Nanobody substitutions against complement component C8 gamma chain

The target is human complement component C8 gamma chain.

Target sequence: QKPQRPRRPASPISTIQPKANFDAQQFAGTWLLVAVGSACRFLQEQGHRAEATTLHVAPQGTAMAVSTFRKLDGICWQVRQLYGDTGVLGRFLLQARDARGAVHVVVAETDYQSFAVLYLERAGQLSVKLYARSLPVSDSVLSGFEQRVQEAHLTEDQIFYFPKYGFCEAADQFHVLDEVRR

Starting nanobody, numbered sequentially along the chain: QVQLVESGGGLVQPGGSLRLSCAASGFTVSDYYMTWVRQAPGKGPEWIALINNGKPTDRTDSTKGRFTISRDNAKNTLYLQMTSLKPEDTALYYCAKLELFDYEFVLLYRGPGTQVTVSS

Predicted complex (target, then binder):
């Protein structure tokens, strides 16, 4: 990505420190989506329709191949994505195939074995996501996540807690959304 | 605000053709994955076709070669062209939008559907 114009003010995600010495091999595998902090009005209006969501991470060179699994109308769907290398450990660029632009991703905090906190930003709007290897998460993990949401200038009613039941991890070939373009 | 309205269904004889339409408002169809799903009485939903970035993808074995998904971006409308219709194609057909938020939070919006009945 090359500079095209006079420099704009730094985006909110640029102030988020990635996990020190982020290790994609330790991060690999299955994560369960616990909660999202976001100002998105769509989430506020439709978040009650959210389904249990599984994330699968596989390192791919300096990038990460990332799949998200959730049920839609009782059928498991998979979204395949590539978190592209930015040259900074723990910072990734997710190129969308739509016209809405890239998603910046930072893995900000993780112990690799129980929880992870990720920040995502598109067009200046920052979101914070909490993932866990298993449920339930500890109170200290939840409190830490909620503090990070507050520090991102989001309110308690902008936190959405996802279902703890109904996960899926396999989709047939007809239910795959492939965001990884050749 | 998101609204999908299907039309073009009806009664048709075996071997016939129909073109279903899905008029969308409240969003731009080219920005999202769009799909057609059918539900026959007493059966679960069957996902028929998917279109992403303007190109059709994925079709089920049961509709192989007979159904084609397409869209007209100027009219913000999704289509399903059906040919060589069979009695087992009788179902409620609806279109659906997949809403991707932060690439991990996916919701589905669907219309009320249009009935296709294939009988002699």
């Amino acid at each position: 990505q090359k500079p095209q114009r006079p420099r704009r003010p730094a985006s909110p995600i640029s102030t988020i420190q990635p996990k020190a010495n982020f290790d994609a091999q330790q991060f690999a595998g299955t994560w369960l989506l616990v909660a999202v902090g976001s100002a998105c009005r769509f989430l506020q209006e439709q978040g009650h329709r959210a389904e249990a969501t599984t994330l699968h991470v596989a390192p791919q060179g300096t990038a990460m191949a990332v799949s998200t699994f959730r049920k839609l109308d009782g059928i498991c769907w998979q979204v395949r994505q590539l978190y592209g290398d930015t040259g900074v450990l723990g910072r990734f660029l997710l190129q969308a195939r739509d016209a809405r632009g890239a998603v910046h991703v930072v893995v900000a905090e993780t112990d690799y074995q129980s929880f992870a906190v990720l920040y995502l930003e598109r067009a200046g709007q920052l979101s914070v996501k909490l993932y866990a290897r298993s449920l339930p998460v500890s109170d200290s993990v939840l409190s830490g996540f909620e503090q990070r949401v507050q520090e991102a200038h989001l309110t308690e009613d902008q936190i959405f807690y996802f279902p703890k039941y109904g996960f899926c991890e396999a989709a047939d070939q007809f239910h795959v959304l492939d965001e990884v373009r050749r | 605000q998101v609204q999908l309205v299907e039309s073009g269904g009806g009664l048709v004889q075996p071997g016939g053709s129909l073109r279903l339409s899905c008029a969308a408002s409240g969003f731009t169809v080219s920005d999202y994955y769009m799909t057609w799903v059918r539900q026959a009485p007493g059966k679960g939903p069957e996902w028929i076709a998917l279109i992403n970035n303007g190109k059709p993808t994925d079709r089920t074995d049961s509709t192989k070669g007979r159904f084609t998904i397409s869209r007209d971006n100027a009219k913000n409308t999704l289509y399903l062209q059906m040919t060589s219709l069979k009695p087992e194609d009788t179902a409620l057909y609806y279109c659906a939008k997949l809403e991707l938020f932060d690439y991990e939070f996916v919701l589905l919006y669907r219309g009320p559907g249009t009935q296709v009945t294939v009988s002699s």

All structures here are computed models, and the outcomes drawn from them are predictions rather than measurements.

1. Q: What does T57D do in the binder's CDR2? A: It is predicted to be advantageous, and this candidate becomes the template for further substitutions. Neither Thr57 nor Asp57 steadily touches the target, so direct contacts do not explain the gain. The binder shifts: its Arg59 gains a hydrogen bond to the backbone of target Val176, while its Tyr103 leaves target Gln81, Leu94 and Val103.

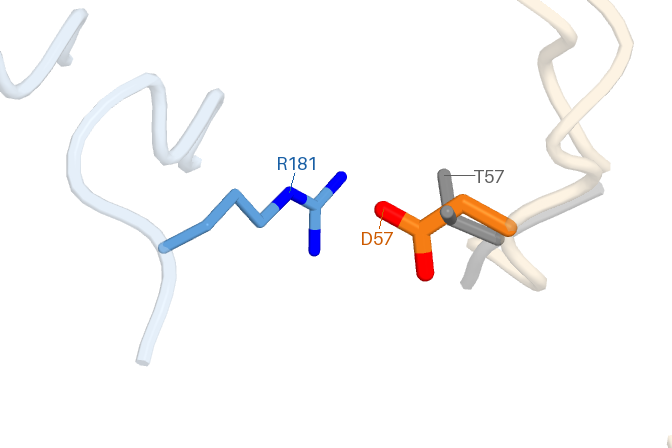
T57D with target Arg181, showing the old side chain in gray, the new in orange and the target in blue. In every panel, a dashed line is a polar contact in that particular model; the text follows the consensus of the predictions, so the two can differ.

2. Q: How does D102Y+Y103Q+V106D fare in CDR3? A: It is inferior by the score. In the template, binder Tyr103 rests against target Cys40, Val106 grazes target Arg70 and Leu72, and Asp102 has no steady partner. The candidate cannot be placed reliably on the target, so the cause remains uncertain.

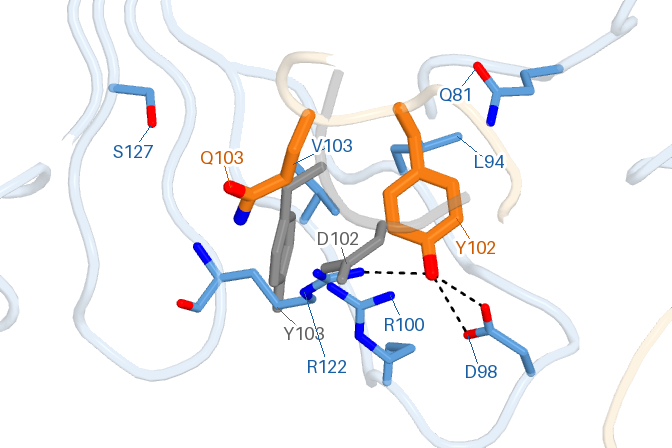
D102Y+Y103Q, with the old binder overlaid on the new pose, among target Gln81, Val103 and Arg122.

3. Q: What about N52E+F101E+F105V, spanning CDR2 and CDR3? A: The set is predicted to be tolerated, and the template stays. Where binder Asn52 only brushes target Arg97, Glu52 forms salt bridges with Arg97 and Arg182. Binder Glu101 meets target Phe42, and Val105 retains the contacts with target Leu43 and Ala50. However, the pose shifts and binder Tyr33 loses target Glu179, perhaps offsetting the gains.

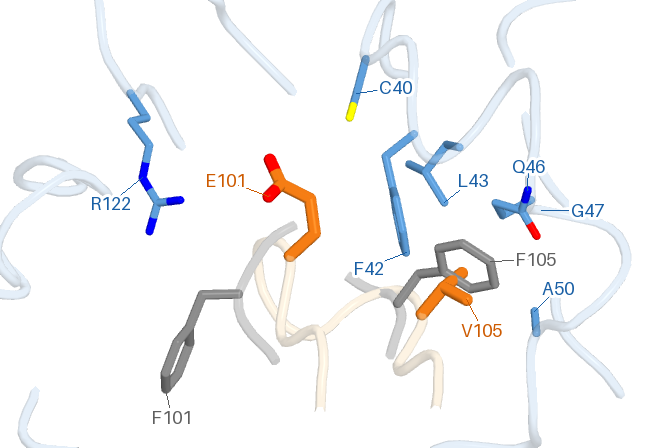
F101E+F105V beside target Phe42, Leu43 and Ala50.

4. Q: And N52D+F101I+Y103F? A: This combination is predicted to be damaging. Binder Asp52 also pairs with target Arg97 and Arg182, Ile101 lies against target Phe42 and Leu43, and position 103 moves from target Cys40 to Val103, Leu120 and Arg122 as the pose shifts. These reasonable contacts do not explain the decline.

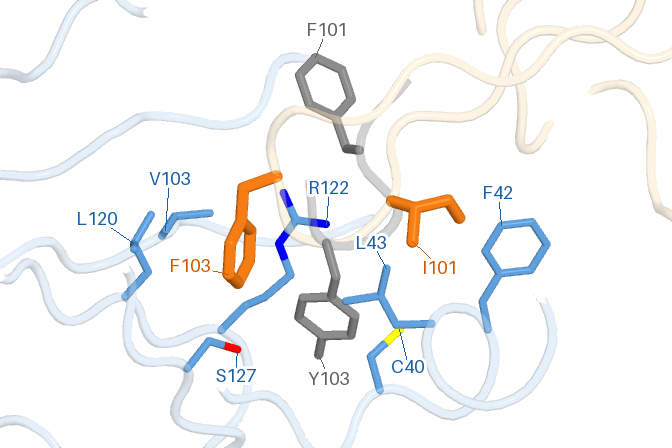
F101I+Y103F, with the old binder overlaid on the new pose, near target Phe42, Leu43 and Leu120.

5. Q: What happens with F105L alone? A: By the score, it is inferior. Binder Phe105 sits against target Leu43 and Ala50, whereas Leu105, in a shifted pose, lies among target Arg70, Leu72, Trp77 and Leu177. Leaving the Leu43 patch may be the cost, although the new site is also largely hydrophobic.

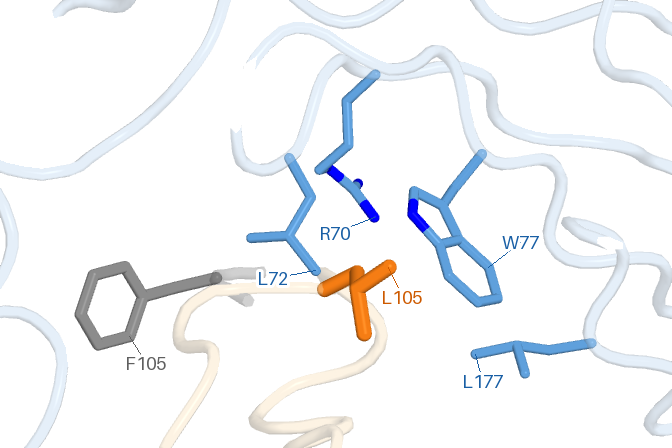
F105L, with the old binder overlaid on the new pose, by target Arg70, Leu72, Trp77 and Leu177.

6. Q: Where does E99M+Y103W+F105Y rank? A: It is about level with the template, which remains. Binder Met99 keeps target Phe42 but lacks glutamate's salt bridge to target Arg100. In a different pose, binder Trp103 reaches target Val103, Leu120 and Arg122, and Tyr105 hydrogen-bonds to target Asp98. These contacts may compensate for the lost bridge and for leaving Leu43.

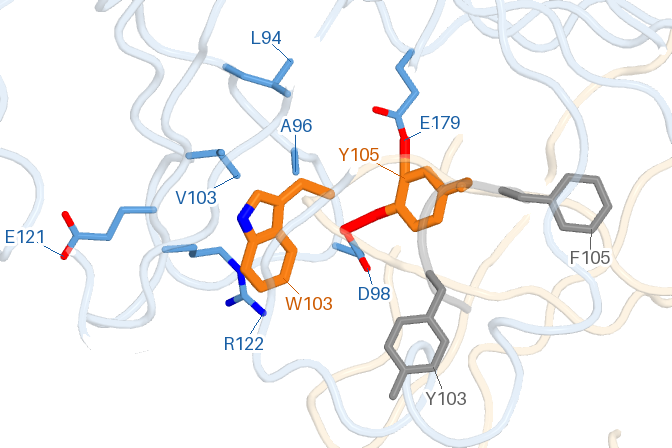
Y103W+F105Y, with the old binder overlaid on the new pose, near target Asp98, Val103 and Arg122.

7. Q: What follows from D102F+E104D+L107W? A: The candidate is superior by the score and becomes the template. Replacing an unengaged aspartate, binder Phe102 nestles among target Val36, Ser38, Cys40, Leu43, Ser127 and Lys129. The shorter Asp104 turns glancing contacts with target Arg70 and Lys129 into salt bridges. Binder Trp107 spreads beyond leucine's partner, target Gln46, to Phe42 and Arg49. Fuller packing and charge pairing plausibly help, but the credit cannot be divided.

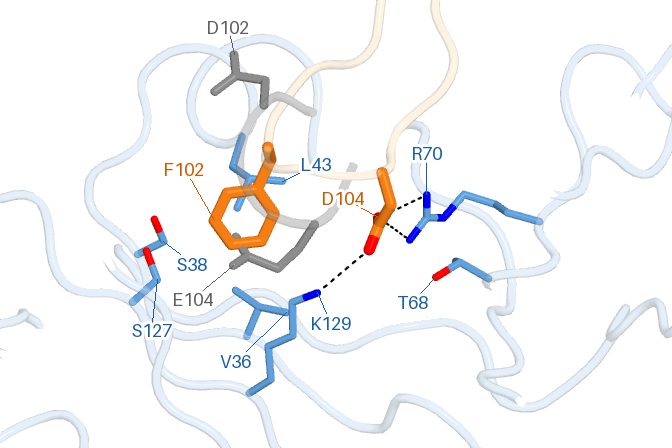
D102F+E104D among target Val36, Leu43, Arg70 and Lys129.

8. Q: How about S30D+Y33K+L108Y, in CDR1 and CDR3? A: Predicted to be advantageous, all three substitutions enter the template. Binder Leu108 only skims target Leu72, whereas Tyr108 lies against it and hydrogen-bonds to target Asp73, as suits a ring with a polar tip. Binder Lys33 trades tyrosine's contacts with target Arg97 and Leu177 through Glu179 for a hydrogen bond to the Val176 backbone. Position 30 has no steady partner either way. Their separate contributions are unknown.

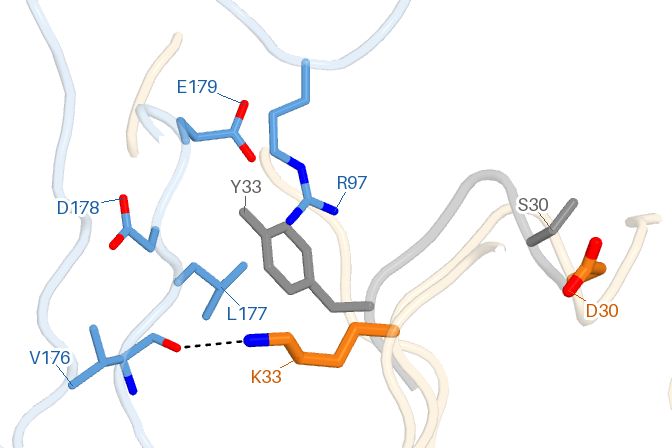
S30D+Y33K with target Arg97, Val176 and Glu179.

9. Q: What does L100Y do in CDR3? A: It is predicted to be tolerated, and the template keeps leucine. Binder Leu100 touches target Val79, Leu177 and Glu179, with a backbone hydrogen bond to target Arg100. Tyrosine gives up Val79 but hydrogen-bonds to both Arg100 and Glu179, apparently an even exchange.

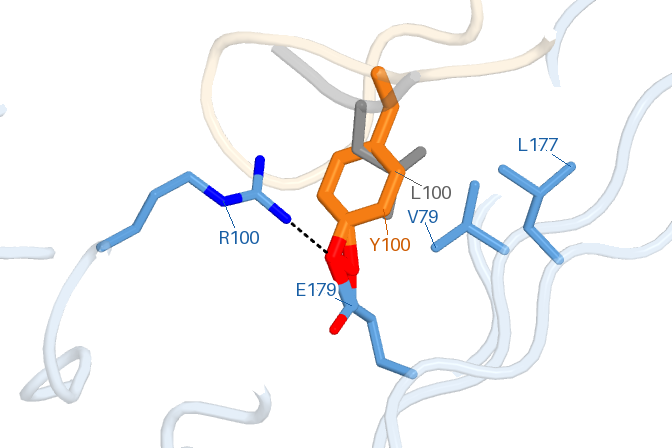
L100Y among target Val79, Arg100, Leu177 and Glu179.

10. Q: How does Y108W compare? A: The score is essentially unchanged, and Tyr108 stays. Tryptophan loses the hydrogen bond to target Asp73 and only brushes Leu72. Meanwhile binder Asp31, Tyr32 and Asn53 engage target Arg97, which may make up the difference.

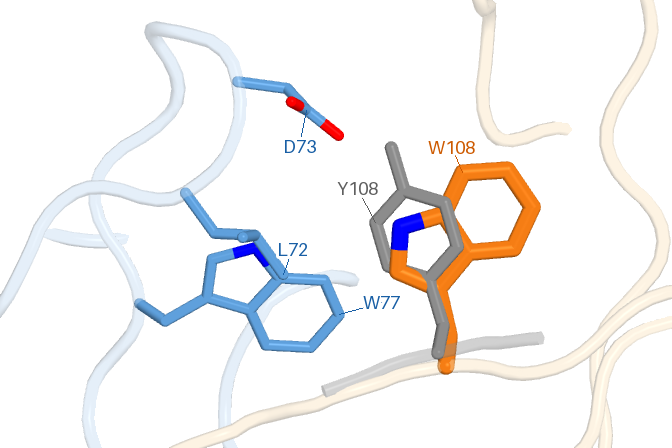
Y108W beside target Leu72, Asp73 and Trp77.

11. Q: What comes of V29D+D31S+M34Y in CDR1? A: It is predicted to be damaging. None of the replaced residues steadily contacts the target. Binder Asp29 now brings a negative charge near target Asp98, which Ser31 grazes, while Tyr34 stays off the interface. Repulsion or disturbed packing within the nanobody could be responsible.

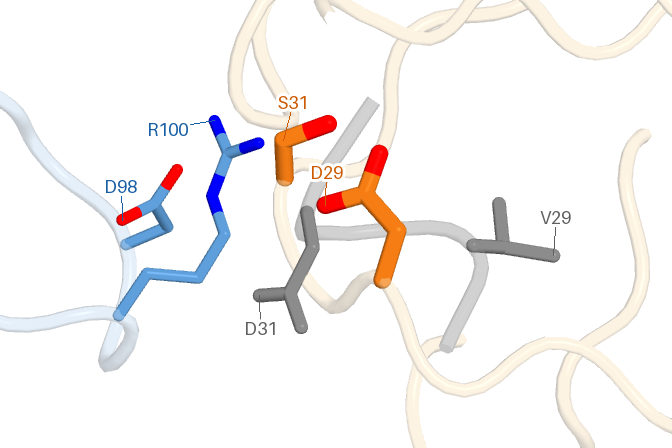
V29D+D31S, with the old binder overlaid on the new pose, near target Asp98 and Arg100.

12. Q: And D104T on its own? A: This substitution is predicted to be tolerated, though it is not carried forward. Binder Asp104 forms salt bridges with target Arg70 and Lys129, while Thr104 instead hydrogen-bonds to target Thr68 and Gln81. A small polar residue seems sufficient here, even without a charge.

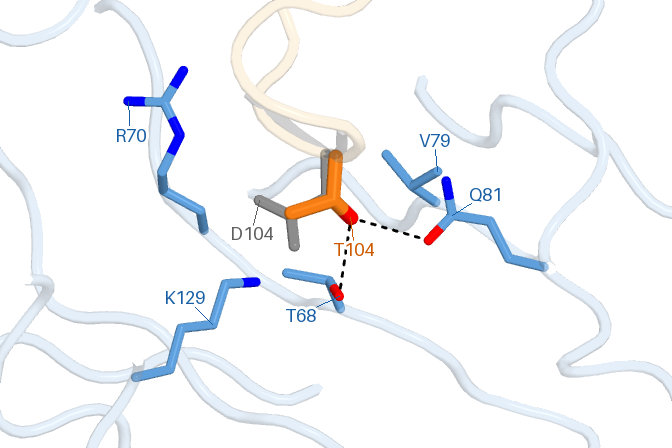
D104T among target Thr68, Arg70, Gln81 and Lys129.

13. Q: What is the effect of N53D+F102D+W107I? A: The candidate scores about the same, so the template stands. Binder Asp53 gains a salt bridge to target Arg97. Binder Asp102 loses the ring's contact with target Val36 but hydrogen-bonds to Ser38 and Ser127 and pairs with Lys129, suggesting that this pocket also accepts polar chemistry. Such gains may balance binder Ile107, which retains little of tryptophan's packing.

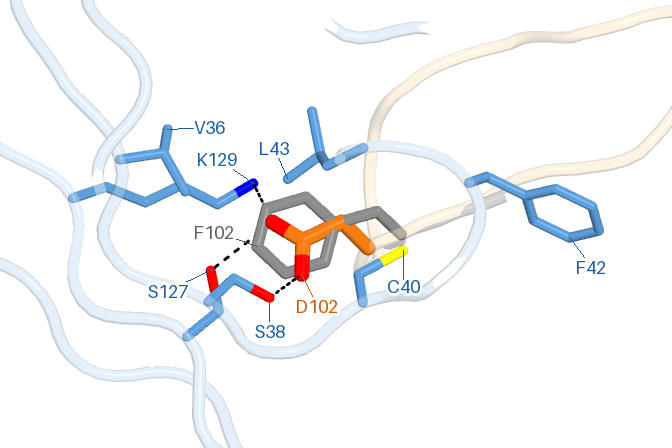
F102D among target Val36, Ser38, Ser127 and Lys129.

14. Q: How does L100F+F101I+F105L perform? A: It is far inferior by the score. Binder positions 100 and 101 keep their partners. Leu105 still touches target Arg70 and Phe162 but loses Phe42, Leu43 and Ala50, all reached by the phenylalanine ring. Because F105L alone is also inferior, it is a likely contributor, though the size of this drop belongs to the whole set.

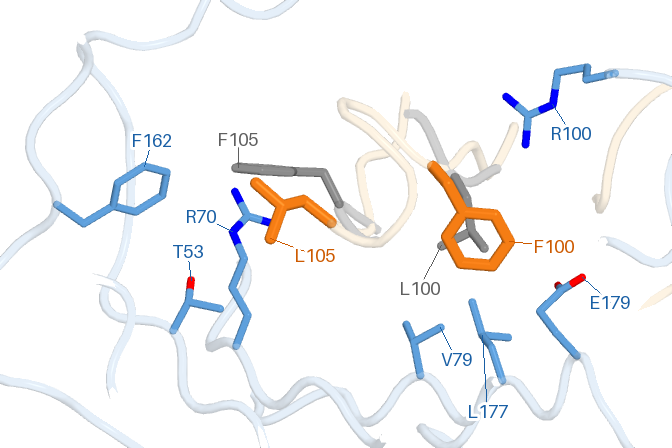
L100F+F105L with target Arg70, Val79, Phe162 and Leu177.

15. Q: What about L50W+L100W+W107I? A: The set is predicted to be severely damaging. Binder Trp50 loses leucine's contact with target Phe174, Trp100 keeps the existing partners, and Ile107 loses target Leu72. Binder Trp47 also parts from target His175. Since W107I appears in a tolerated candidate, excess bulk at 50 or 100 is a possible cause, but neither substitution is isolated.

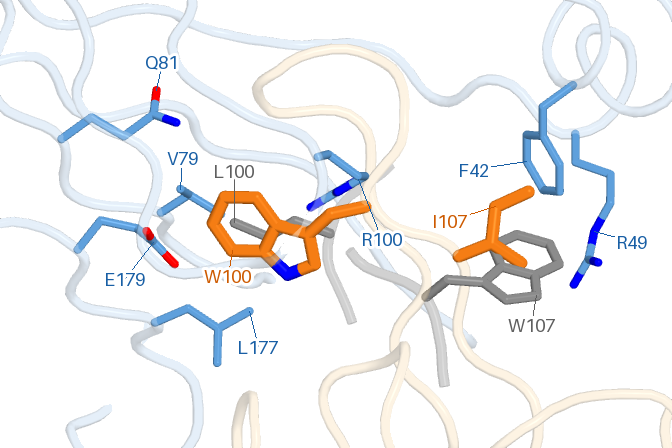
L100W+W107I with target Phe42, Arg49, Val79 and Leu177.

16. Q: What does D58W do beside the binder's framework? A: It ranks as inferior. Binder Asp58 lightly touches target Arg182, whereas Trp58 lies against target Phe174 and His175 and hydrogen-bonds to the Phe174 backbone. Binder Trp47 loses both of those partners and Thr60 loses Phe174, so the new ring appears to displace useful framework contacts.

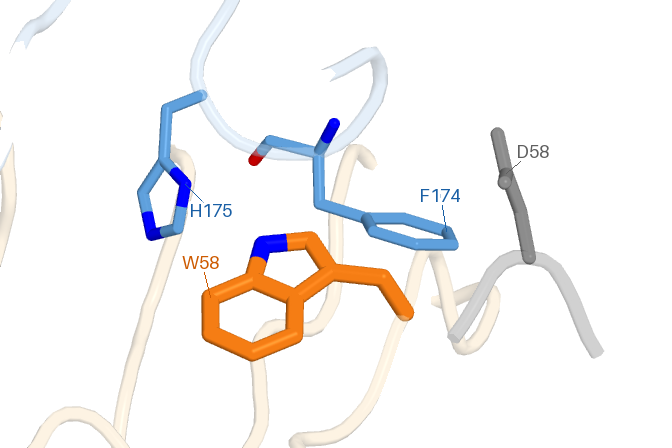
D58W, with the old binder overlaid on the new pose, beside target Phe174 and His175.

The best design overall is candidate 8, which carries S30D+Y33K+T57D+D102F+E104D+L107W+L108Y. It is far superior to the start by the score, and its interface is modelled with confidence.

Final sequence: QVQLVESGGGLVQPGGSLRLSCAASGFTVDDYKMTWVRQAPGKGPEWIALINNGKPDDRTDSTKGRFTISRDNAKNTLYLQMTSLKPEDTALYYCAKLELFFYDFVWYYRGPGTQVTVSS

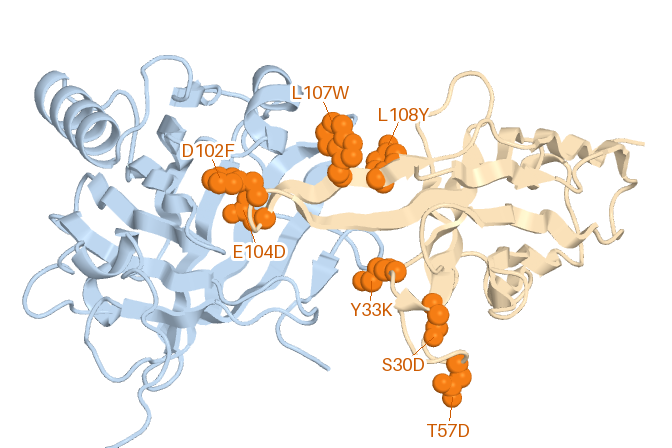
The whole final complex, with the target in pale blue, the binder in pale orange and side chains that differ from the start as orange spheres.

The predictions favor an interface carried by an aromatic-rich CDR3. Binder Phe101, Phe102, Phe105 and Trp107 gather around the helix bearing target Phe42 and Leu43, while Tyr103 reaches the strands at target Val103, Leu120 and Arg122. Phenylalanine is preferred to leucine at binder position 105. Position 100 accepts leucine or tyrosine, 104 a small acidic or polar residue, and 108 tyrosine or tryptophan. Position 102 can also take aspartate, at least alongside other substitutions.

Outside CDR3, the models favor binder Asp57, apparently indirectly, and leave Trp47, Leu50 and Thr60 against target Phe174. They argue against crowding that patch with tryptophan at binder position 58. Less certainly, because the evidence comes from combined substitutions, they also disfavor tryptophan at 50 or 100 and an acidic residue at 29 near target Asp98.